# Mutating a nanobody against a DUF3291 protein

The target was a DUF3291 domain-containing protein from Actinomycetota, possibly one domain of a longer chain. Its site combined an arginine-rich helical surface with neighboring loops and strands. All complexes described here were modeled, so every binding outcome is a prediction rather than a measurement.

Target sequence: MTDTAPAYELAQVNIARLKHPLESAELKDFVDGLDPVNAVADASDGFVWRLRGDSGNATDVPVLGDEWMIVNMSVWRDPEALEAFMYRGLHRELLARRREFFERLQEAVTALWWVPAGHRPAVAEAEDRLLHLRAHGPTPYAFTLRAPFAPGEAAAVSRSA

Starting nanobody: QVQLQESGGGLVQPGGSLRLSCAASGSGLRLYLMGWYRQAPGKQREQVATIFYDGSTYYADSVKGRFTISRDNAKNTVYLQMNSLKPEDTAVYYCNAEDPFDPSEESDSWGQGTQVTVSS

Predicted structure:
């Protein structure tokens, strides 16, 4: 318990590789769900910020050098707030149907890391964290809901030689 | 890493019932989507049913009303009750557990499969 705002907030990036063009009939339910799911996120306990204008369009925001990849990024108070959003409501339906919309990737598609309160991560920062997670597994620099770390455990920079 | 063990497959007549079980072990299981897929000879593996840790469910249209997925979180076991079985349900049924945000090795997400054969 604390009487003050937290010093750190949790950043999250999620990527997905489209099976079909965004304007296709096959992706209609996904695209139609974007605004409602984002509205639920905006209203969720512990929500801080999300990247706007870039979600759902793989041609506008390149990530990891793949034109079929889309990116979604947000900041939350803590991992519990993020988990509650990700596994409930409309987001739950998208999770259950993900194989209709997205290819299965064999590496991590979500990375978490702590940022100073008020910080708004750029896509390049998120790519660095995701690639670090893929290379090293969960560390204080980049981690997952299954292997979370506290803000005091974070390292400033950790790179594989 | 999650380990999955299916059981309960077999031969049954049309209109009959079978109950599949899938025991899971590993850490962080609440973050996994668990469920069943099936693959008939010459066909793509298809989703049958998914269950979330809190008991919420999703079913493919072809099995709605006939199949029921459930879970016992104390035993880390997921069940598929299959009623009113049809020859079209003949397939190898695979238990699946996948963290949709942190997928591990492909082979760790699937059981070995259990054969269900619906035949006179």
């Amino acid at each position: 318990m604390t009487d003050t705002a937290p010093a750190y907030e949790l950043a999250q990036v999620n990527i997905a590789r489209l099976k079909h063009p965004l304007e296709s009939a096959e992706l209609k339910d996904f695209v139609d769900g974007l605004d409602p799911v984002n509205a639920v996120a905006d209203a969720s306990d512990g929500f801080v910020w999300r990247l706007r204008g870039d979600s759902g369009n793989a041609t506008d925001v390149p990530v990891l050098g793949d034109e079929w990849m889309i990116v979604n990024m947000s900041v939350w108070r803590d991992p519990e707030a993020l988990e509650a959003f990700m596994y409930r409501g409309l987001h739950r339906e998208l999770l259950a149907r993900r194989r209709e919309f997205f290819e299965r990737l064999q590496e991590a598609v979500t990375a978490l890391w702590w940022v100073p309160a008020g910080h708004r991560p750029a896509v390049a920062e998120a790519e660095d964290r995701l690639l670090h997670l893929r290379a090293h597994g969960p560390t204080p620099y980049a981690f997952t809901l299954r292997a979370p770390f506290a803000p005091g455990e974070a390292a400033a920079v950790s790179r594989s030689a | 890493q999650v380990q999955l063990q299916e059981s309960g497959g077999g031969l049954v007549q049309p209109g009959g019932s079978l109950r599949l079980s899938c025991a899971a072990s590993g850490s962080g299981l609440r973050l996994y989507l668990m469920g069943w897929y099936r693959q008939a000879p010459g066909k793509q593996r298809e989703q049958v049913a998914t269950i979330f840790y809190d008991g919420s469910t999703y079913y493919a249209d072809s099995v709605k009303g006939r199949f029921t997925i459930s879970r016992d979180n104390a035993k880390n076991t997921v069940y598929l009750q299959m009623n009113s079985l049809k020859p079209e349900d003949t397939a190898v049924y695979y238990c699946n557990a996948e963290d949709p945000f942190d997928p591990s090795e492909e082979s760790d997400s699937w059981g070995q499969g259990t054969q269900v054969t619906v035949s006179s």

Numbering runs sequentially along each chain, without an antibody scheme. Each variant was built on the baseline, the best design up to that point.

## L33→H and S109→R

The binder's L33, in CDR1, lay against target L95, while S109, in CDR3, had no lasting contact. What these mutations did to predicted binding was weaken it greatly, and both were discarded.

H33 hydrogen-bonded to the backbone of target A96, and R109 found no partner. The pose shifted, costing binder R30 its salt bridge to target E83. A polar ring may have suited the leucine surface poorly, or added positive charge may have hurt.

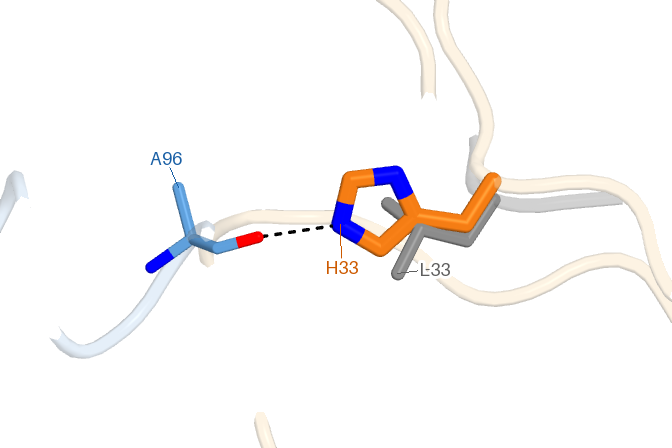
L33→H near target A96, with the old binder overlaid on the new pose, the old side chain gray, the new one orange and target residues blue. Only one of the repeated predictions is pictured each time, with dashes for its possible hydrogen bonds; the text follows the consensus of the predictions, so the two can differ.

## P100→I and P103→N

In CDR3, P100 touched target L95 and R98, and P103 touched V109. With both mutations engineered in, the target was predicted to find the nanobody a tighter partner. This became the baseline.

I100 met target Y87 and L95 and made a backbone hydrogen bond to R98, while N103 hydrogen-bonded to R104. Proline restricts the backbone and lacks an amide hydrogen, so removing two plausibly let the loop settle better.

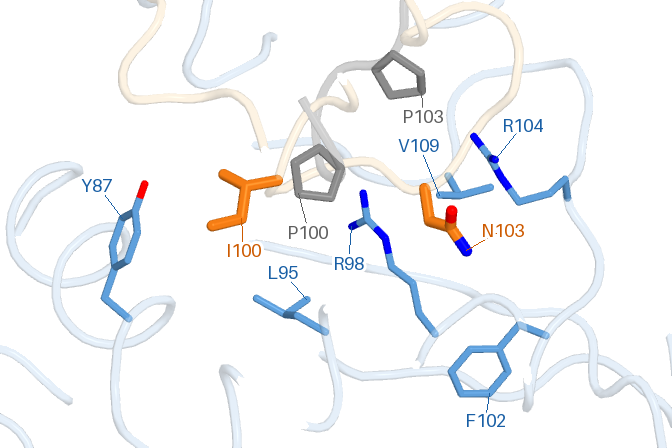
P100→I and P103→N near target Y87, L95, R98 and R104, with the old binder overlaid on the new pose.

## D54→E and S104→N

D54, in CDR2, formed a salt bridge with target R92, and the backbone of CDR3's S104 bonded to target R104. Relative to the baseline, the mutations made the modeled interaction weaker and were dropped.

Both interactions survived, but binder E106 lost its backbone pairing with target Q106. The larger N104 may have disturbed the loop, though E54 could also have contributed.

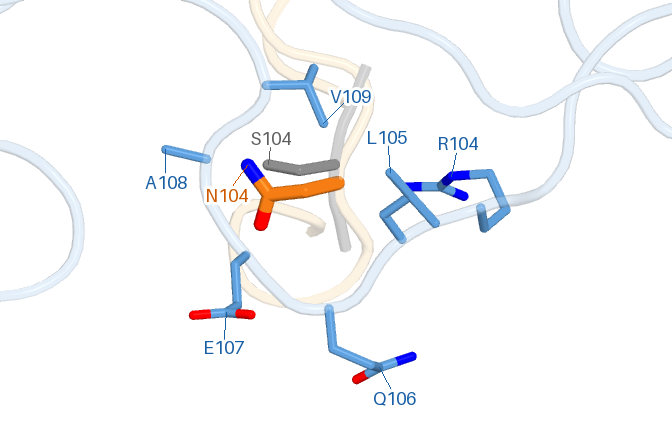
S104→N beside target R104 through V109.

## D102→Q and S104→G

CDR3's D102 hydrogen-bonded to the backbone of target V109 and T110, while S104 bonded to target R104. With these mutations, predicted binding weakened sharply, and the baseline stayed.

Q102 merely rested against target V109, and G104 only grazed the target. Aspartate's short carboxylate probably fitted those backbone groups better than a longer amide, and glycine may have loosened the loop.

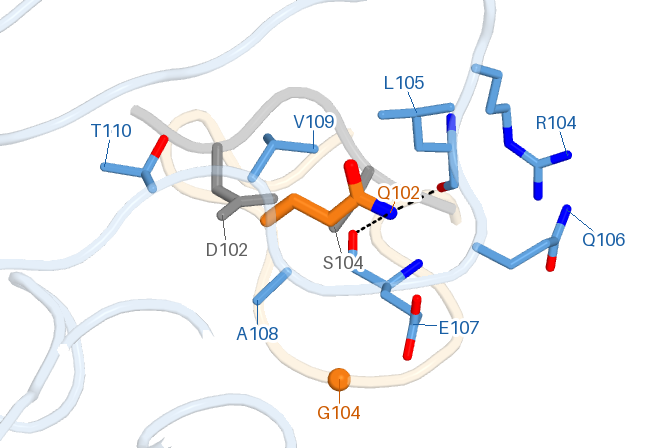
D102→Q and S104→G near target R104, V109 and T110.

## N103→A and S107→F

In CDR3, N103 touched target R98 and hydrogen-bonded to R104, while S107 skimmed R146. Computed affinity following the mutations turned out essentially unchanged, and neither was kept.

A103 bonded to target R104 through its backbone, and F107 reached A108. The asparagine side chain therefore seemed dispensable, unless the phenylalanine compensated.

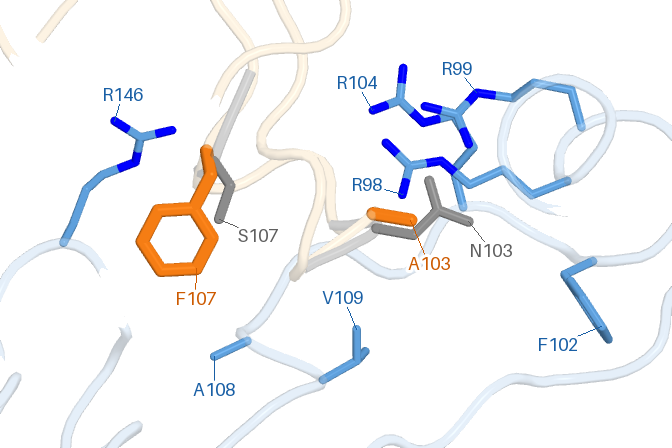
N103→A and S107→F near target R98, R104, A108 and R146.

## N103→L and S104→D

The binder's N103 and S104 both hydrogen-bonded to target R104. The predicted verdict on replacing them was much worse binding, so the baseline held.

Both bonds disappeared. L103 bonded through its backbone to target R99, D104 turned to the backbone of E107 and A108, and the binder's framework Y37 lost R99. The new bonds apparently came with a less favorable loop arrangement.

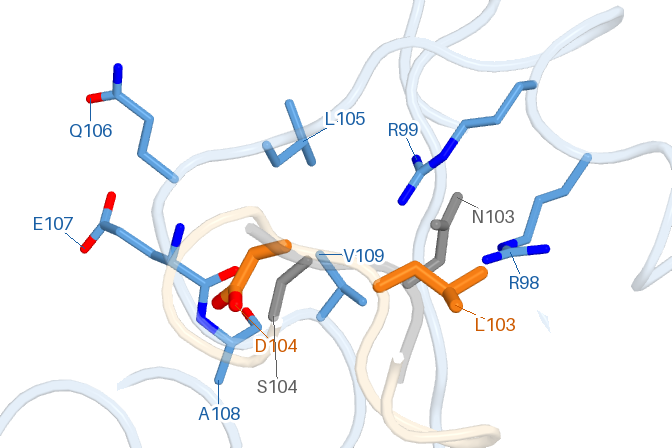
N103→L and S104→D near target R98, R99, E107 and A108.

## T50→V and D108→E

T50, in CDR2, had no consistent contact, while D108, in CDR3, formed salt bridges with target R99 and R104. What the mutations did to predicted binding was strengthen it, and both were carried forward.

V50 settled against target A96, and E108 retained both bridges. Exchanging a hydroxyl for a methyl group likely suited the nonpolar alanine, and glutamate may have reached the arginines more easily. Their contributions could not be separated.

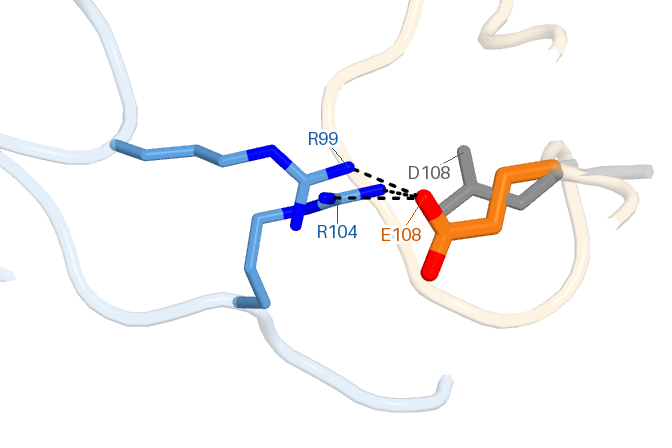
D108→E with target R99 and R104.

## Y58→I and D99→Q

CDR2's Y58 lay across target A96 and R97, and CDR3's D99 formed a salt bridge with R146. With the mutations built in, the target was expected to find a far looser partner, and they were rejected.

I58 touched only target E93, and binder V50 lost A96. Q99 still met target R146 but could not bridge it. Losing both aromatic coverage and a charge pair could explain the drop.

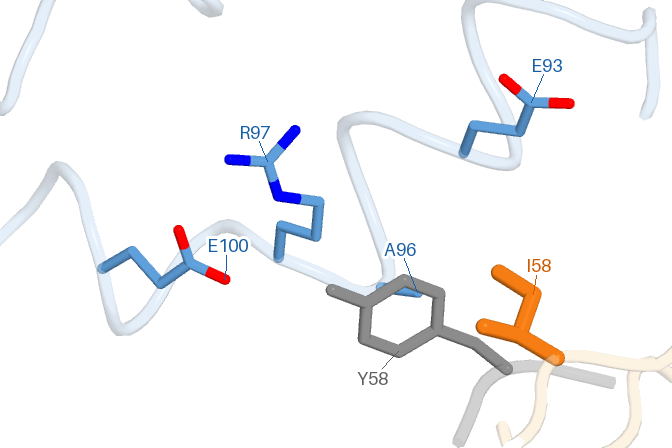
Y58→I near target E93, A96, R97 and E100.

## S56→D and I100→P

S56, in CDR2, hydrogen-bonded to target R92, while I100 touched Y87 and bonded through its backbone to R98. Relative to the baseline, the predicted interaction became weaker, and neither mutation was retained.

D56 gained a salt bridge to target R92, and P100 kept isoleucine's contacts. However, binder R30 lost its bond to target Y87, and F101 left T110. Proline's rigidity may have displaced its neighbors.

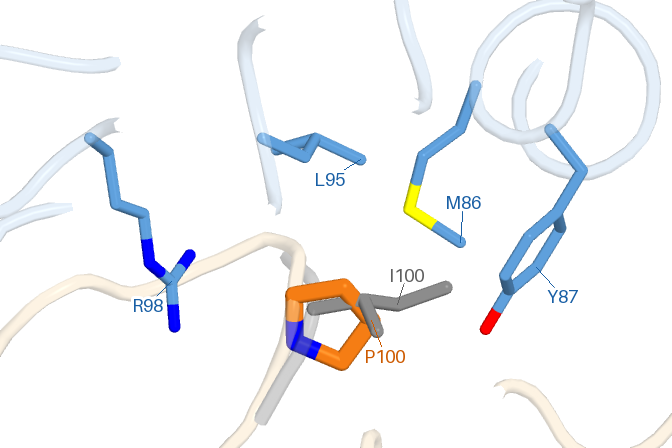
I100→P among target M86, Y87, L95 and R98.

## D99→N and E106→H

D99 bridged target R146, while CDR3's E106 paired backbones with target Q106 and hydrogen-bonded to the backbone of A108. With these mutations, modeled binding weakened severely, and the baseline remained.

N99 scarcely reached target R146, and H106 touched only E107. Both neutral replacements for D99 had now lost the bridge, suggesting that its charge mattered, although neither was tested alone.

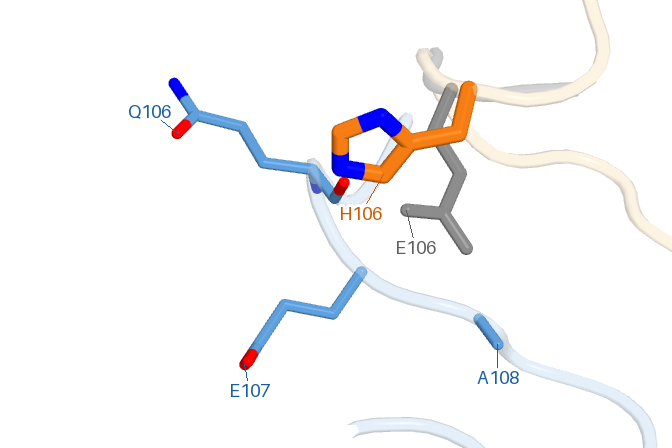
E106→H beside target Q106, E107 and A108.

## I100→P and S107→G

The binder's I100 contacted target Y87 and R98, and S107 only brushed R146. Predicted affinity following the mutations turned out much lower, and both were abandoned.

P100 moved to target M86, G107 stayed peripheral, and binder F101 lost target T110 and L112. This second setback with proline supported an effect on loop shape, perhaps compounded by glycine's flexibility.

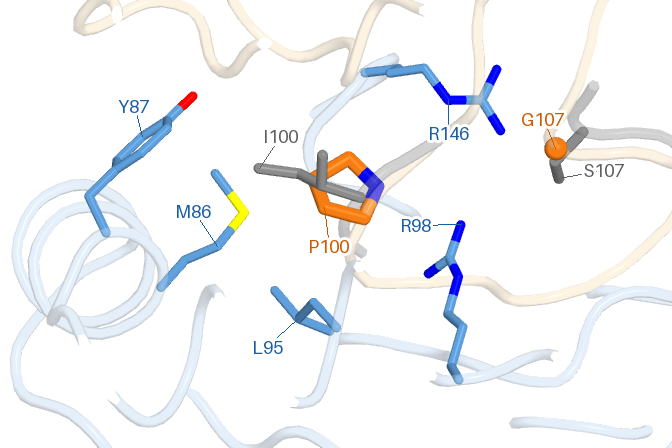
I100→P and S107→G near target M86, Y87, R98 and R146.

## R30→K and E106→Q

CDR1's R30 bridged target E83, and binder E106 ran along target Q106 to A108. The computed verdict was steady binding, so the baseline was left alone.

K30 preserved the salt bridge, and the binder's new glutamine preserved the backbone pairing. Charge thus seemed sufficient at position 30, while shape seemed more important than charge at 106.

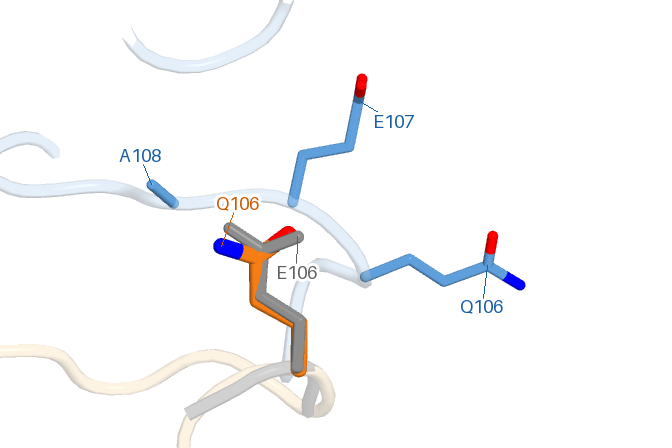
E106→Q alongside target Q106, E107 and A108.

## Y32→R and D102→Y

CDR1's Y32 hydrogen-bonded to target R146, and D102 held the backbone of V109 and T110. What the mutations did to predicted binding was weaken it substantially, and they were set aside.

R32 placed a positive charge near target R146, and Y102 made only a backbone bond to V109. Repulsion and the missing carboxylate were both plausible causes.

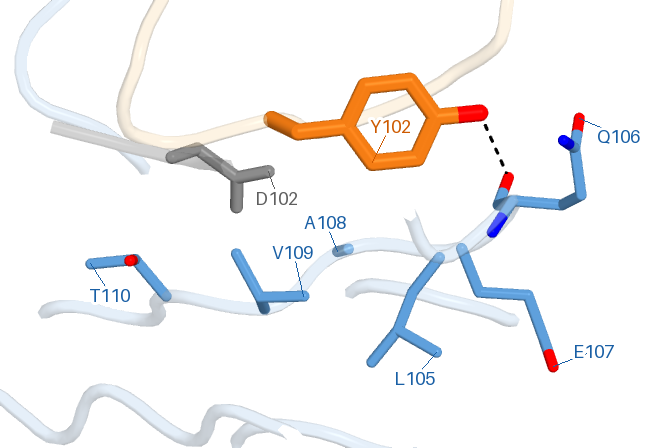
D102→Y beside target L105 through T110.

## F101→L and E105→I

CDR3's F101 nestled among target L82, M86, T110, L112 and L145, while E105 paired backbones with target L105. Given these mutations, the target was predicted to find an equally tight partner, and neither was adopted.

L101 touched fewer nonpolar residues but added a backbone bond to target N14, possibly an even trade. I105 kept its backbone pairing, which needed no acidic side chain.

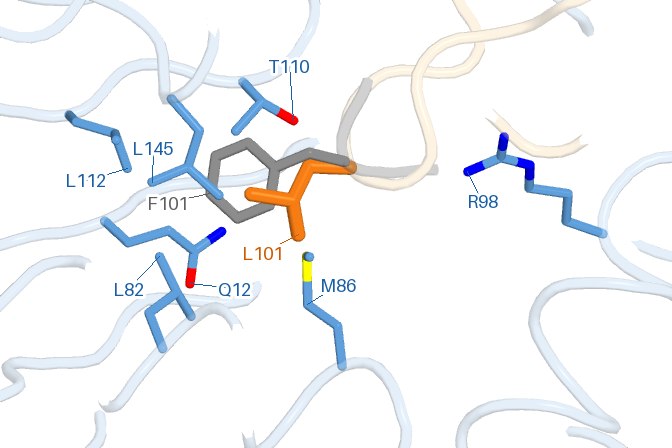
F101→L among target L82, M86, T110, L112 and L145.

## D102→W and E106→R

The binder's D102 and E106 both hydrogen-bonded to the target backbone between A108 and T110. Relative to the baseline, the mutations made the modeled interaction far weaker and were discarded.

W102 made only glancing contact, and R106 had no stable partner. A bulky ring and a reversed charge probably pushed this part of CDR3 away.

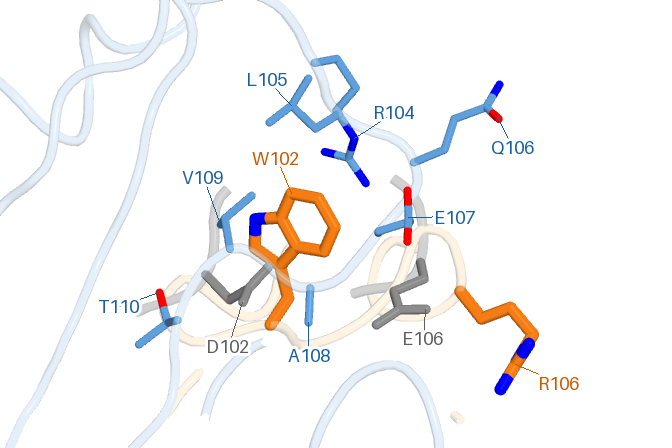
D102→W and E106→R near target R104 through T110.

## L33→F and F101→L

By now the binder's L33 hardly reached target L95 and A96, while F101 occupied the nonpolar patch around M86. With these mutations, predicted binding improved, and both entered the baseline.

F33 lay against target L95 and R98, and L101 again bonded through its backbone to N14 and T110. Since the earlier L101 variant was neutral, the large nonpolar ring at 33 was the likelier contributor, though it was never tested alone.

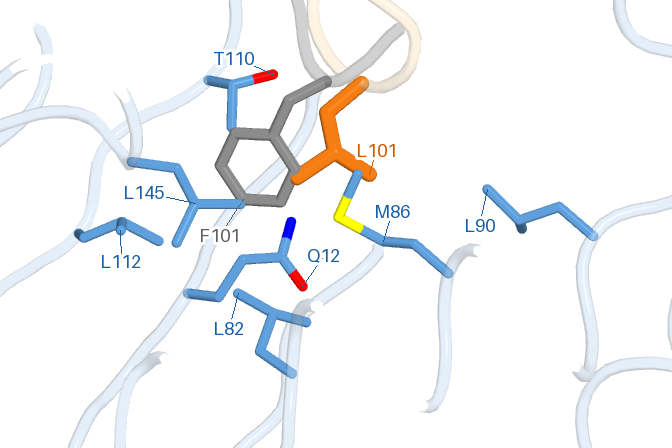
F101→L near target L82, M86, T110 and L145.

## F52→L and S104→F

CDR2's F52 rested on target R92 and L95, and S104 bonded through its backbone to target R104. Predicted affinity following the mutations turned out far lower, and the baseline stood.

The complex could not be modeled reliably, so its contacts offered no explanation.

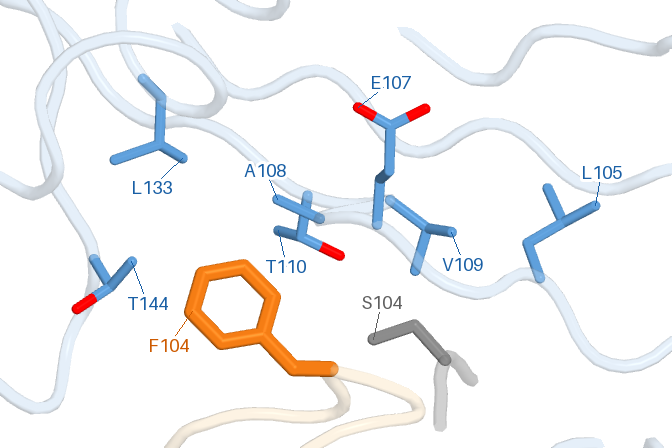
S104→F near target L105, E107, A108 and V109.

## What the target wants from a binder

The best design carried L33→F, T50→V, P100→I, F101→L, P103→N and D108→E. It was predicted to bind far better than the starting nanobody, with a confidently modeled interface.

Final nanobody: QVQLQESGGGLVQPGGSLRLSCAASGSGLRLYFMGWYRQAPGKQREQVAVIFYDGSTYYADSVKGRFTISRDNAKNTVYLQMNSLKPEDTAVYYCNAEDILDNSEESESWGQGTQVTVSS

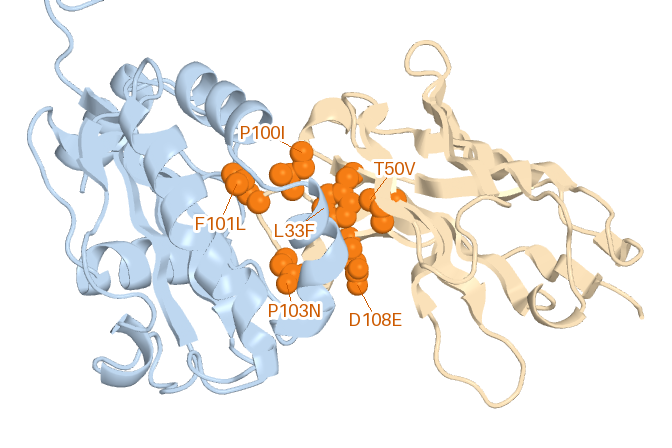
The final complex, with the target pale blue, the binder pale orange and side chains that differ from the start as orange spheres.

The predictions favored acidic binder residues facing the target's arginines: D54 at R92, E98 at R98, R99 and R104, D99 at R146, and E108 at R99 and R104. Target E83 accepted either arginine or lysine at binder position 30.

They also favored covering the target's helical surface around L95 and A96 with the binder's F33, V50, F52 and Y58, and placing I100 and a hydrophobic residue at 101 by target M86. The rest of CDR3 followed the target's backbone, faring best with aspartate at 102, serine at 104, and glutamate or glutamine at 106. Binder positions 103 and 105 appeared more tolerant.

Because mutations came in pairs, the warnings remain inferences. The predictions argued against proline at binder position 100, neutralizing D99, replacing D102 or S104, histidine at 33 or 106, and new arginines at 32 or 106.